# Fitting a nanobody to a fungal YjgF-like protein

A proline sits between a lysine and a leucine in a surface loop of the target, a YjgF-like protein from fungi. Its rigid, nonpolar ring offers a small surface for a binder to pack against. The binder here is a nanobody (VHH) of 116 residues. All structures and binding outcomes that follow are computed, and none has been measured.

Target sequence: MSSITYQNLPGPVGDCLKPLYATTAKVPVSPTTSLIYITGHIGLDLATGSLVSETPEAEFEAIFKCLDAALKHAGAARGLAQSYRLTSYLVNAEDEKTMQEVFQRLVPGHTPTWCTVLVNAINVKGMRAEITAEGAAFE

Starting nanobody: QLQLVESGGGLVQAGGSMRLSCAASGSITGYTMGWHRQAPGKQRELVAAIYNDVTSYDDSVKGRFTISRDNTKNTVYLQMNSLKVEDTAVYYCAREDEDRRMWKYWGQGTQVTVSS

Folding the sequences together gives this model.
């Protein structure tokens, strides 16, 4: 029996990763606690899988909604509020404040660890960002 | 624009087998291909996906369905064995976007009806 569970989000956002990789890896670290590792997400509308790039605000909101859904699906019932580490790859430095403000709006009062790096491009044309997260599930 | 045409659907008794085909108007080499299905009143769901020799299946069809491809014919197949009434749906073939990690090209769908 494997101690690590790999899952894809149901629906188009998780489906687009198949067959090569999963949305989450859930790693049990005790009988009541698991760590959740999440694949990088770009700005996809969670319901339709369509790219979201009209504004930086909308793009980041789409990313965070995907990460939130991934955490919930893996058993972190409070979603992003149970994230403890975010890693962001941004094309433009000026978008960092917008990213942080959108997160604060979605998860008020939550202050996870956060690494942000500037990159030349995201591997999907037209995207401003790709973000990964790590979180914890408690039983 | 790439066109995908499904064929092979129809009526089959539970426990039976059926093979769906998806003919592409252009190359499918190097792209992820997938079979999706949509039952009445439900959202479309991915049933099987293939990238080169790597495959993935929805849990509800594992061990019963097999996705395969023939790149020289630009064709993707879905072999469906041990069919159940709950497999009844319109089955769609899809290919991923060249530049975006999303399903871009879709066929018209082929109806599969499994009778008890």
């Amino acid at each position: 029996m494997s101690s690590i569970t790999y899952q894809n989000l149901p629906g188009p956002v998780g489906d687009c990763l198949k067959p090569l990789y999963a949305t989450t890896a859930k790693v049990p670290v005790s009988p009541t606690t698991s760590l959740i590792y999440i694949t990088g997400h770009i700005g996809l509308d969670l319901a339709t899988g369509s790219l979201v790039s009209e504004t930086p605000e909308a793009e980041f909101e789409a990313i965070f909604k995907c990460l939130d859904a991934a955490l919930k699906h893996a058993g972190a019932a409070r979603g992003l509020a149970q994230s403890y580490r975010l890693t962001s790859y941004l094309v433009n430095a000026e978008d960092e404040k917008t990213m942080q403000e959108v997160f604060q709006r979605l998860v008020p009062g939550h202050t996870p660890t956060w690494c942000t790096v500037l990159v030349n491009a995201i591997n999907v044309k037209g995207m401003r960002a790709e973000i990964t997260a790590e979180g914890a599930a408690f039983e | 624009q790439l066109q995908l045409v499904e064929s092979g659907g129809g009526l089959v008794q539970a426990g039976g087998s059926m093979r769906l085909s998806c003919a592409a108007s252009g190359s499918i080499t190097g792209y992820t291909m997938g079979w999706h299905r949509q039952a009445p009143g439900k959202q479309r769901e991915l049933v099987a996906a293939i990238y080169n020799d790597v495959t993935s299946y929805d849990d509800s069809v594992k061990g019963r369905f097999t996705i395969s491809r023939d790149n020289t014919k630009n064709t993707v197949y879905l072999q469906m064995n041990s069919l159940k009434v709950e497999d009844t749906a319109v089955y769609y073939c899809a290919r991923e976007d060249e530049d975006r990690r999303m399903w871009k090209y879709w066929g018209q769908g082929t109806q599969v009806t499994v009778s008890s």

Residues are numbered sequentially along each chain, not by an antibody scheme. At the start, the nanobody's CDR2 residues A49, Y51, V54 and S56 gather around that proline, target P19, while framework L46 lies against target D15 and K18. In CDR3, R100 and M102 meet target L51, and R101 forms a salt bridge with target E130. Each step makes one or more swaps in the template, the best design so far.

## CDR1 and CDR2 at the proline loop

Step 1 sets T32→V/D99→G against the template, and predicted binding is about even. In CDR1, T32 only grazes target K18 and P19, whereas valine, with a methyl in place of the hydroxyl, packs against target P19 and L20. In CDR3, D99 brushes target N123, V124 and K125, and glycine keeps just the first of these. Elsewhere, the nanobody's R100 and W103 gain packing, but its V54 loses target L20. These changes may offset one another, and the template stays.

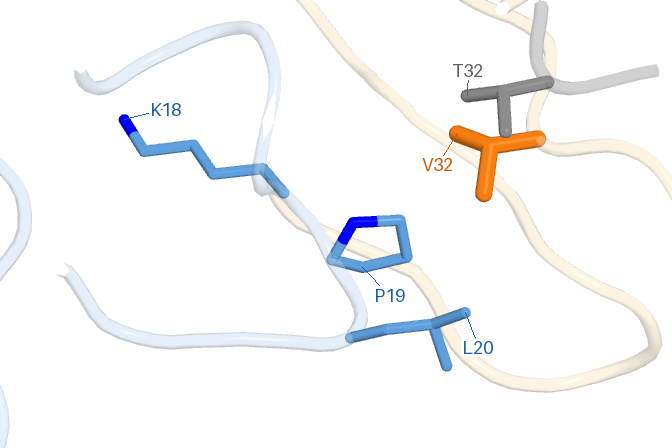
T32→V beside target K18, P19 and L20, with the old side chain gray, the new one orange and the target's residues blue. Only one of the repeated predictions is pictured each time, with dashes for its possible hydrogen bonds; the text goes by what most predictions agree on, which may be fewer bonds.

Step 2 is T32→V/S56→M: a worse binder, by prediction. S56 in CDR2 rests on target P19 in the template, but the variant cannot be placed reliably, so its contacts are unknown. Since V32 was tolerated in step 1, suspicion falls on the long methionine, although it is not tested alone. Neither swap is kept.

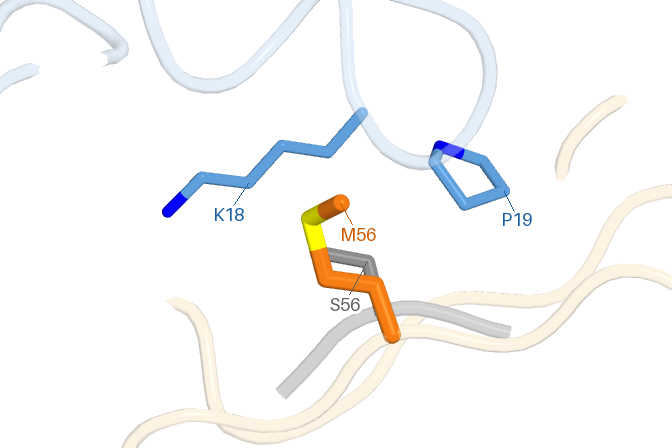
S56→M with target K18 and P19.

Step 3 assesses V54→I/E96→K, and the variant is predicted to bind far more strongly than the template. Isoleucine at 54 covers target P19 and L20, as valine did. In CDR3, E96 has no steady partner on the target, whereas K96 packs against target C16 and hydrogen-bonds to the backbone of C16 and K18. The nanobody's M102 also reaches target L44.

Here a target helix gives way to the loop, and such helix ends often expose carbonyl oxygens. Lysine can donate hydrogen bonds to them, while a charged glutamate cannot. That is a plausible source of the gain, though this step does not separate the swaps. Both enter the template.

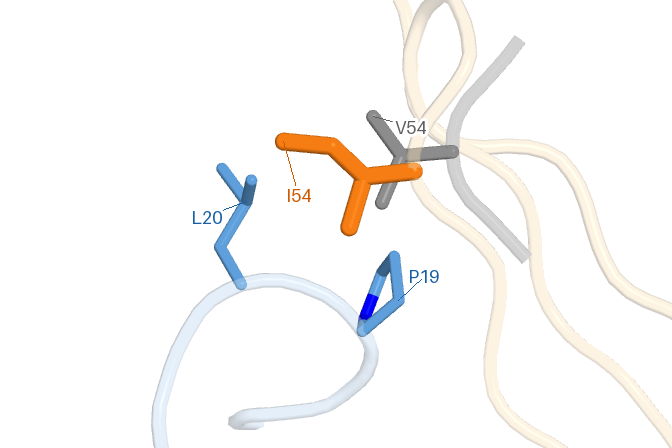
V54→I with target P19 and L20.

In step 4, with A49→L, the computed strength of binding shrinks sharply. Leucine touches the same target residues as alanine, K18 and P19, but its CDR2 neighbours suffer: I54 loses target L20, and S56 loses target K18 and P19. The larger side chain appears to prop CDR2 away from the loop. The template keeps A49.

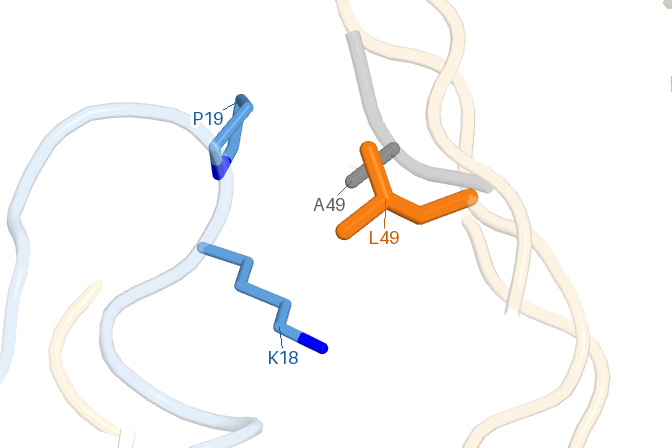
A49→L with target K18 and P19.

## The CDR2 face and the CDR3 edge

In step 5, the modelled grip of the I54→L/D99→N variant neither tightens nor loosens appreciably. Leucine keeps target P19 but lets go of L20. Asparagine at 99 trades the aspartate's contact with target V124 for packing on N123 and a hydrogen bond to its backbone. A new hydrogen bond need not pay, since both partners may give up bonds to water to form it. The template is unchanged.

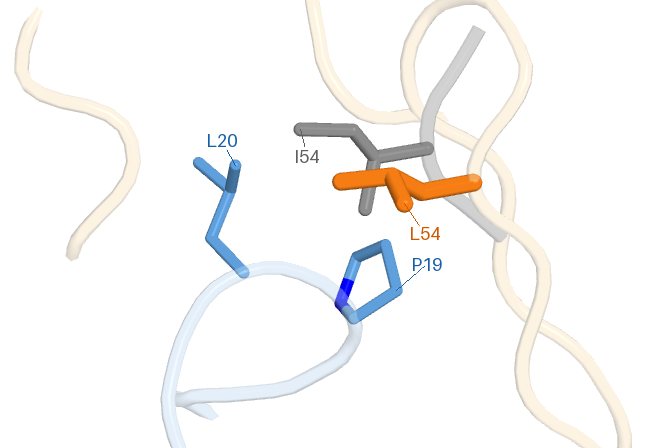
I54→L with target P19 and L20.

Versus the template, the D99→W/R101→W variant of step 6 is predicted to be about as good a binder. W99 lies on target N123 and V124. W101 gives up the arginine's salt bridge to target E130 and spreads over a largely nonpolar patch of target C16, L17, H41, I42, L44 and V124. Meanwhile the nanobody's R100 takes over the bridge, which may cushion the loss. The broader contact brings no clear benefit, and the swaps are set aside.

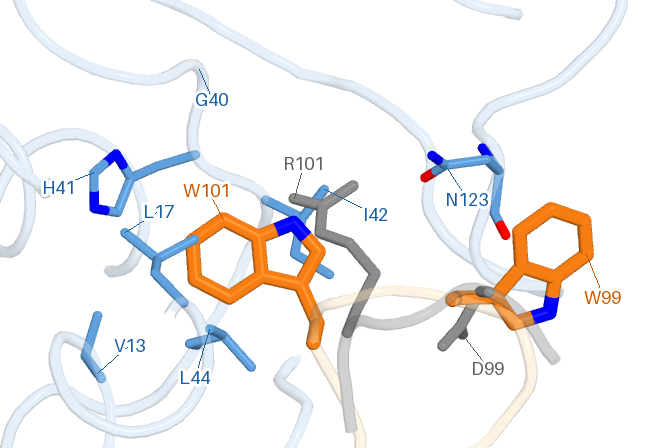
D99→W/R101→W with target residues including L17, H41, I42, L44 and N123.

Step 7 compares A49→V/T55→Y with the template, and the predicted advantage goes to the template. Tyrosine at 55 only skims target P19, as threonine does. Valine at 49 still meets target K18 and P19, but the nanobody's I54 again loses target L20. The echo of step 4 suggests crowding at 49, though the tyrosine may share the blame.

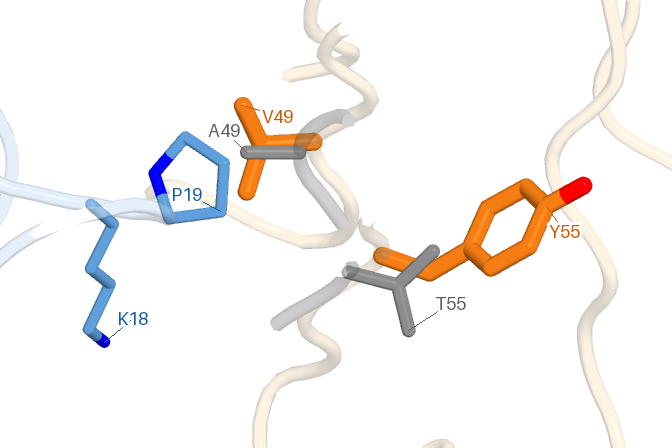
A49→V/T55→Y with target K18 and P19.

Step 8 is I54→V/D99→E: essentially no change in computed binding. Valine covers target P19 and L20 just as isoleucine does, and the longer acid at 99 shifts from target V124 to N123. Because this undoes one of the swaps from step 3 at no evident cost, it points to K96 as the main source of that gain. The template retains I54 and D99.

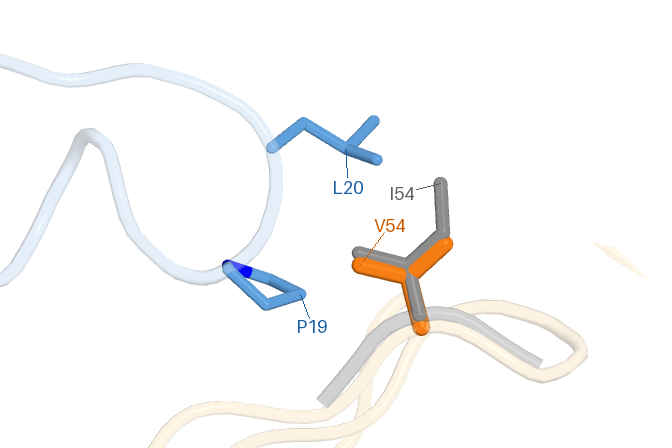
I54→V with target P19 and L20.

Step 9 tests A49→E/D99→Q, and the variant is expected to bind far less strongly than the template. No dependable model of the complex emerges to show what becomes of the contacts with target K18, P19 and V124. Position 99 has accepted varied side chains, so the likelier cause is glutamate at 49, which would bring both bulk and charge against the proline ring. Both swaps are dropped.

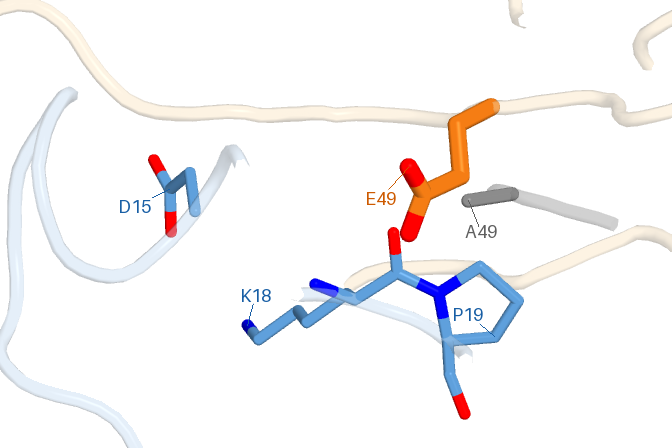
A49→E with target D15, K18 and P19.

For the T55→I variant of step 10, the predicted strength of binding grows. This CDR2 position makes only glancing contact with target P19 before and after, so the contacts do not explain the gain. Isoleucine might steady the strand that carries the nanobody's I54 and S56, but that is conjecture. I55 joins the template.

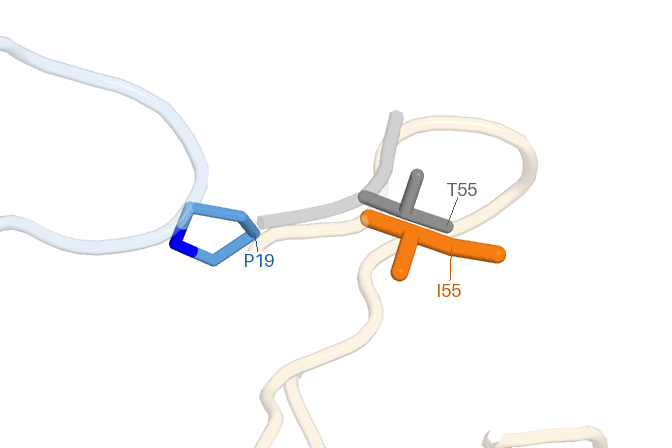
T55→I with target P19.

## The helix end and the adjoining loop

In step 11, the modelled grip of the K96→M variant loosens greatly. Methionine is nearly as long as lysine and packs against target C16, but it has no amino group, and the hydrogen bonds to the backbone of target C16 and K18 vanish. The nanobody's M102 also loses target L44. This lone swap isolates position 96 and suggests that the charged, hydrogen-bonding tip is what counts. K96 stays.

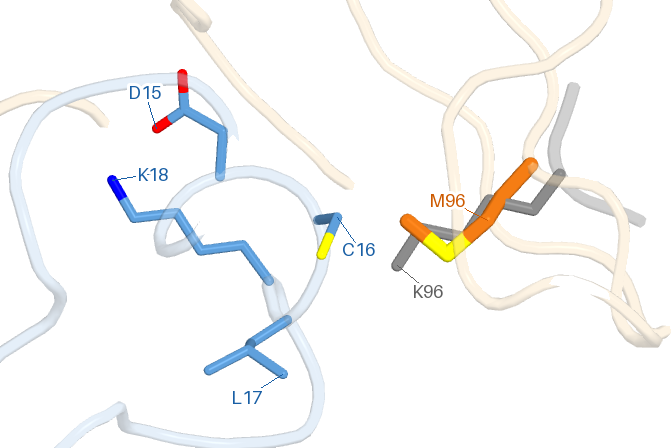
K96→M with target D15, C16, L17 and K18.

Against the template, the A49→M variant of step 12 is predicted to be much the weaker binder. Alanine sits directly on target P19, whereas the methionine variant finds no convincing placement. Even a flexible, unbranched side chain seems too large here, in keeping with the leucine, valine and glutamate variants. Alanine remains.

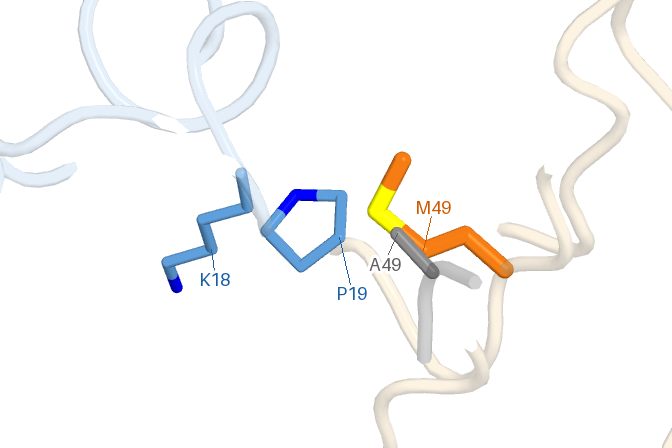
A49→M with target K18 and P19.

Step 13 weighs I54→Y/K96→V against the template, which holds a large advantage in computed binding. Tyrosine preserves the contacts with target P19 and L20. Valine touches target C16 but cannot make lysine's hydrogen bonds, and the nanobody's A49 comes off target P19. Fresh packing by its D99, R100 and W103 does not compensate. Step 11 suggests that losing the lysine could be enough, which leaves the effect of the tyrosine unknown.

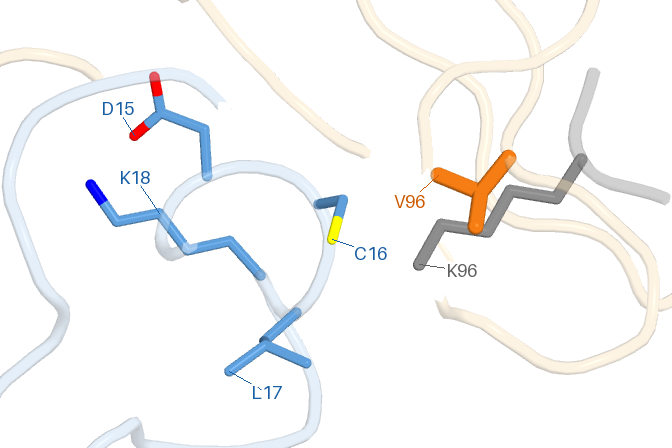
K96→V with target D15, C16, L17 and K18.

Step 14 is I50→V: no real change in predicted binding. Either residue at this CDR2 position scarcely reaches target P19. Side chains alternate sides along a strand, so this neighbour of A49 probably points into the nanobody, where one carbon fewer seems to be tolerated. The template keeps I50.

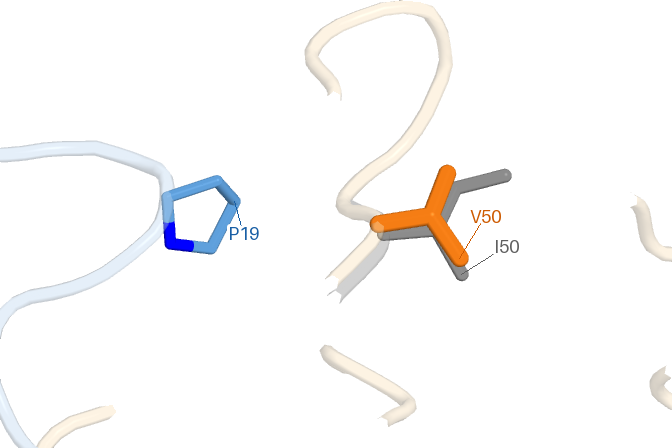
I50→V with target P19.

Step 15 examines S56→I/D99→T, and the variant is modelled as binding far less strongly than the template. Isoleucine meets target K18 and P19, as serine does, and residue 99 moves from target V124 to N123. The nanobody's Q43 and W103 even gain hydrogen bonds to the target backbone, so the contacts leave the loss unexplained. Read alongside step 2, the result hints that position 56 is ill suited to larger nonpolar residues. Neither swap is carried forward.

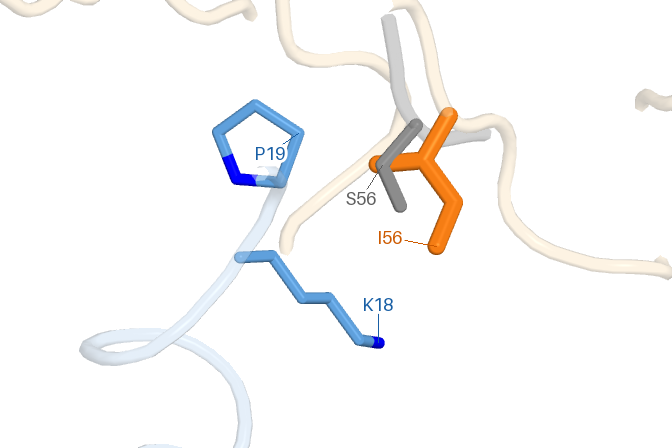
S56→I with target K18 and P19.

With K96→R/W103→L in step 16, the expected strength of binding shrinks. Arginine keeps the hydrogen bonds to the backbone of target C16 and K18. In the same CDR, leucine at 103 loses the tryptophan's light touch on target D15, C16 and K18, and R101 slips off target V124. The broader tip of arginine may fit less well, or the tryptophan may help to shape CDR3; the paired swaps cannot tell these apart. The template stands.

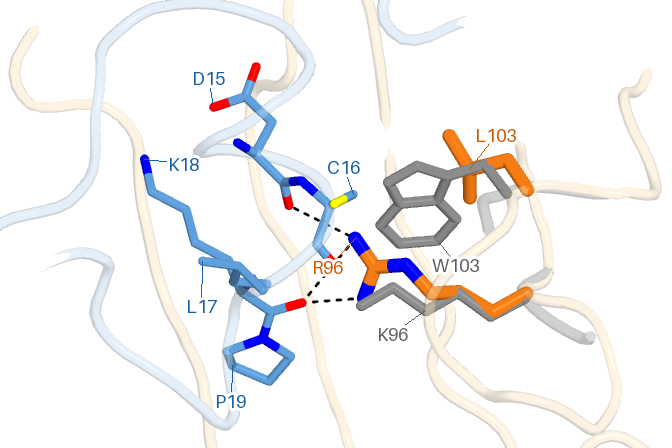
K96→R/W103→L with target D15 through P19.

In step 17, the predicted grip of the T32→V/R100→N variant tightens. Valine turns threonine's faint contact with the loop into packing on target P19 and L20. In this template R100 only brushes target C16 and L20, and asparagine keeps a slight touch on L20. The nanobody's M102 gains target V124, while its Y51 loses target P19. V32 made the same contacts in step 1 without a net gain, so the benefit may depend on the accompanying swap or on the changed template. Both swaps are kept.

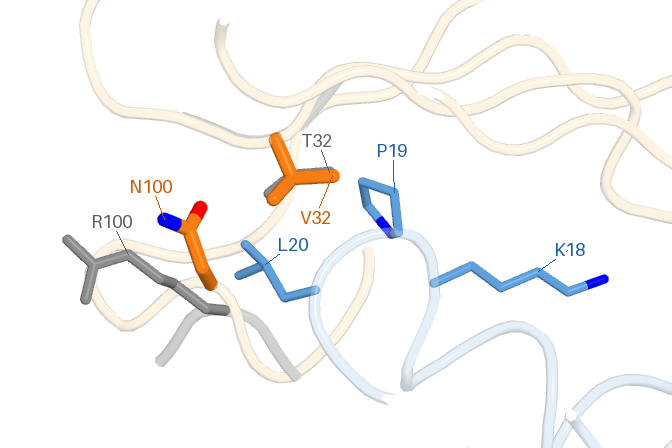
T32→V/R100→N with target K18, P19 and L20.

## The interface as a whole

The best design overall is that of step 17, which carries T32→V/V54→I/T55→I/E96→K/R100→N relative to the start. It is predicted to bind far better than the starting nanobody, and its interface is modelled with confidence.

Final nanobody: QLQLVESGGGLVQAGGSMRLSCAASGSITGYVMGWHRQAPGKQRELVAAIYNDIISYDDSVKGRFTISRDNTKNTVYLQMNSLKVEDTAVYYCARKDEDNRMWKYWGQGTQVTVSS

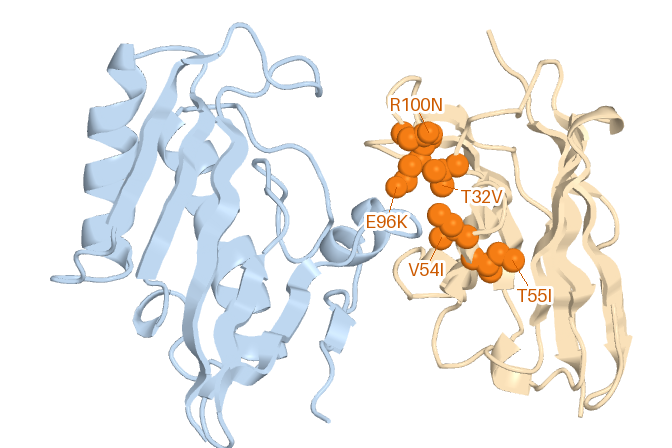
The whole final complex, with the target pale blue, the nanobody pale orange and the side chains that differ from the start as orange spheres.

The predictions favor, most clearly, a lysine at nanobody position 96, donating hydrogen bonds to the backbone of target C16 and K18. Beside it they favor a close fit around target P19 and L20, with small residues at nanobody positions 49 and 56, alanine and serine, and packing from V32, Y51 and a medium aliphatic residue at 54. Isoleucine is preferred to threonine at 55 for reasons the contacts do not reveal, and V32 and N100 are supported only as a pair.

Further out, the nanobody's L46 lies on target D15 and K18, its M102 packs among target C16, L44, L51 and V124, and its R101 pairs with target E130. L46 and M102 are never varied, so their importance is inferred from structure alone. Position 99 appears permissive, with no replacement showing an advantage.

The predictions argue against enlarging the nanobody's A49, against nonpolar replacements for K96 and, less certainly, against bulky nonpolar residues at 56. They favor a binder that leaves room for the target's proline and satisfies the backbone next to it over one that simply adds contacts.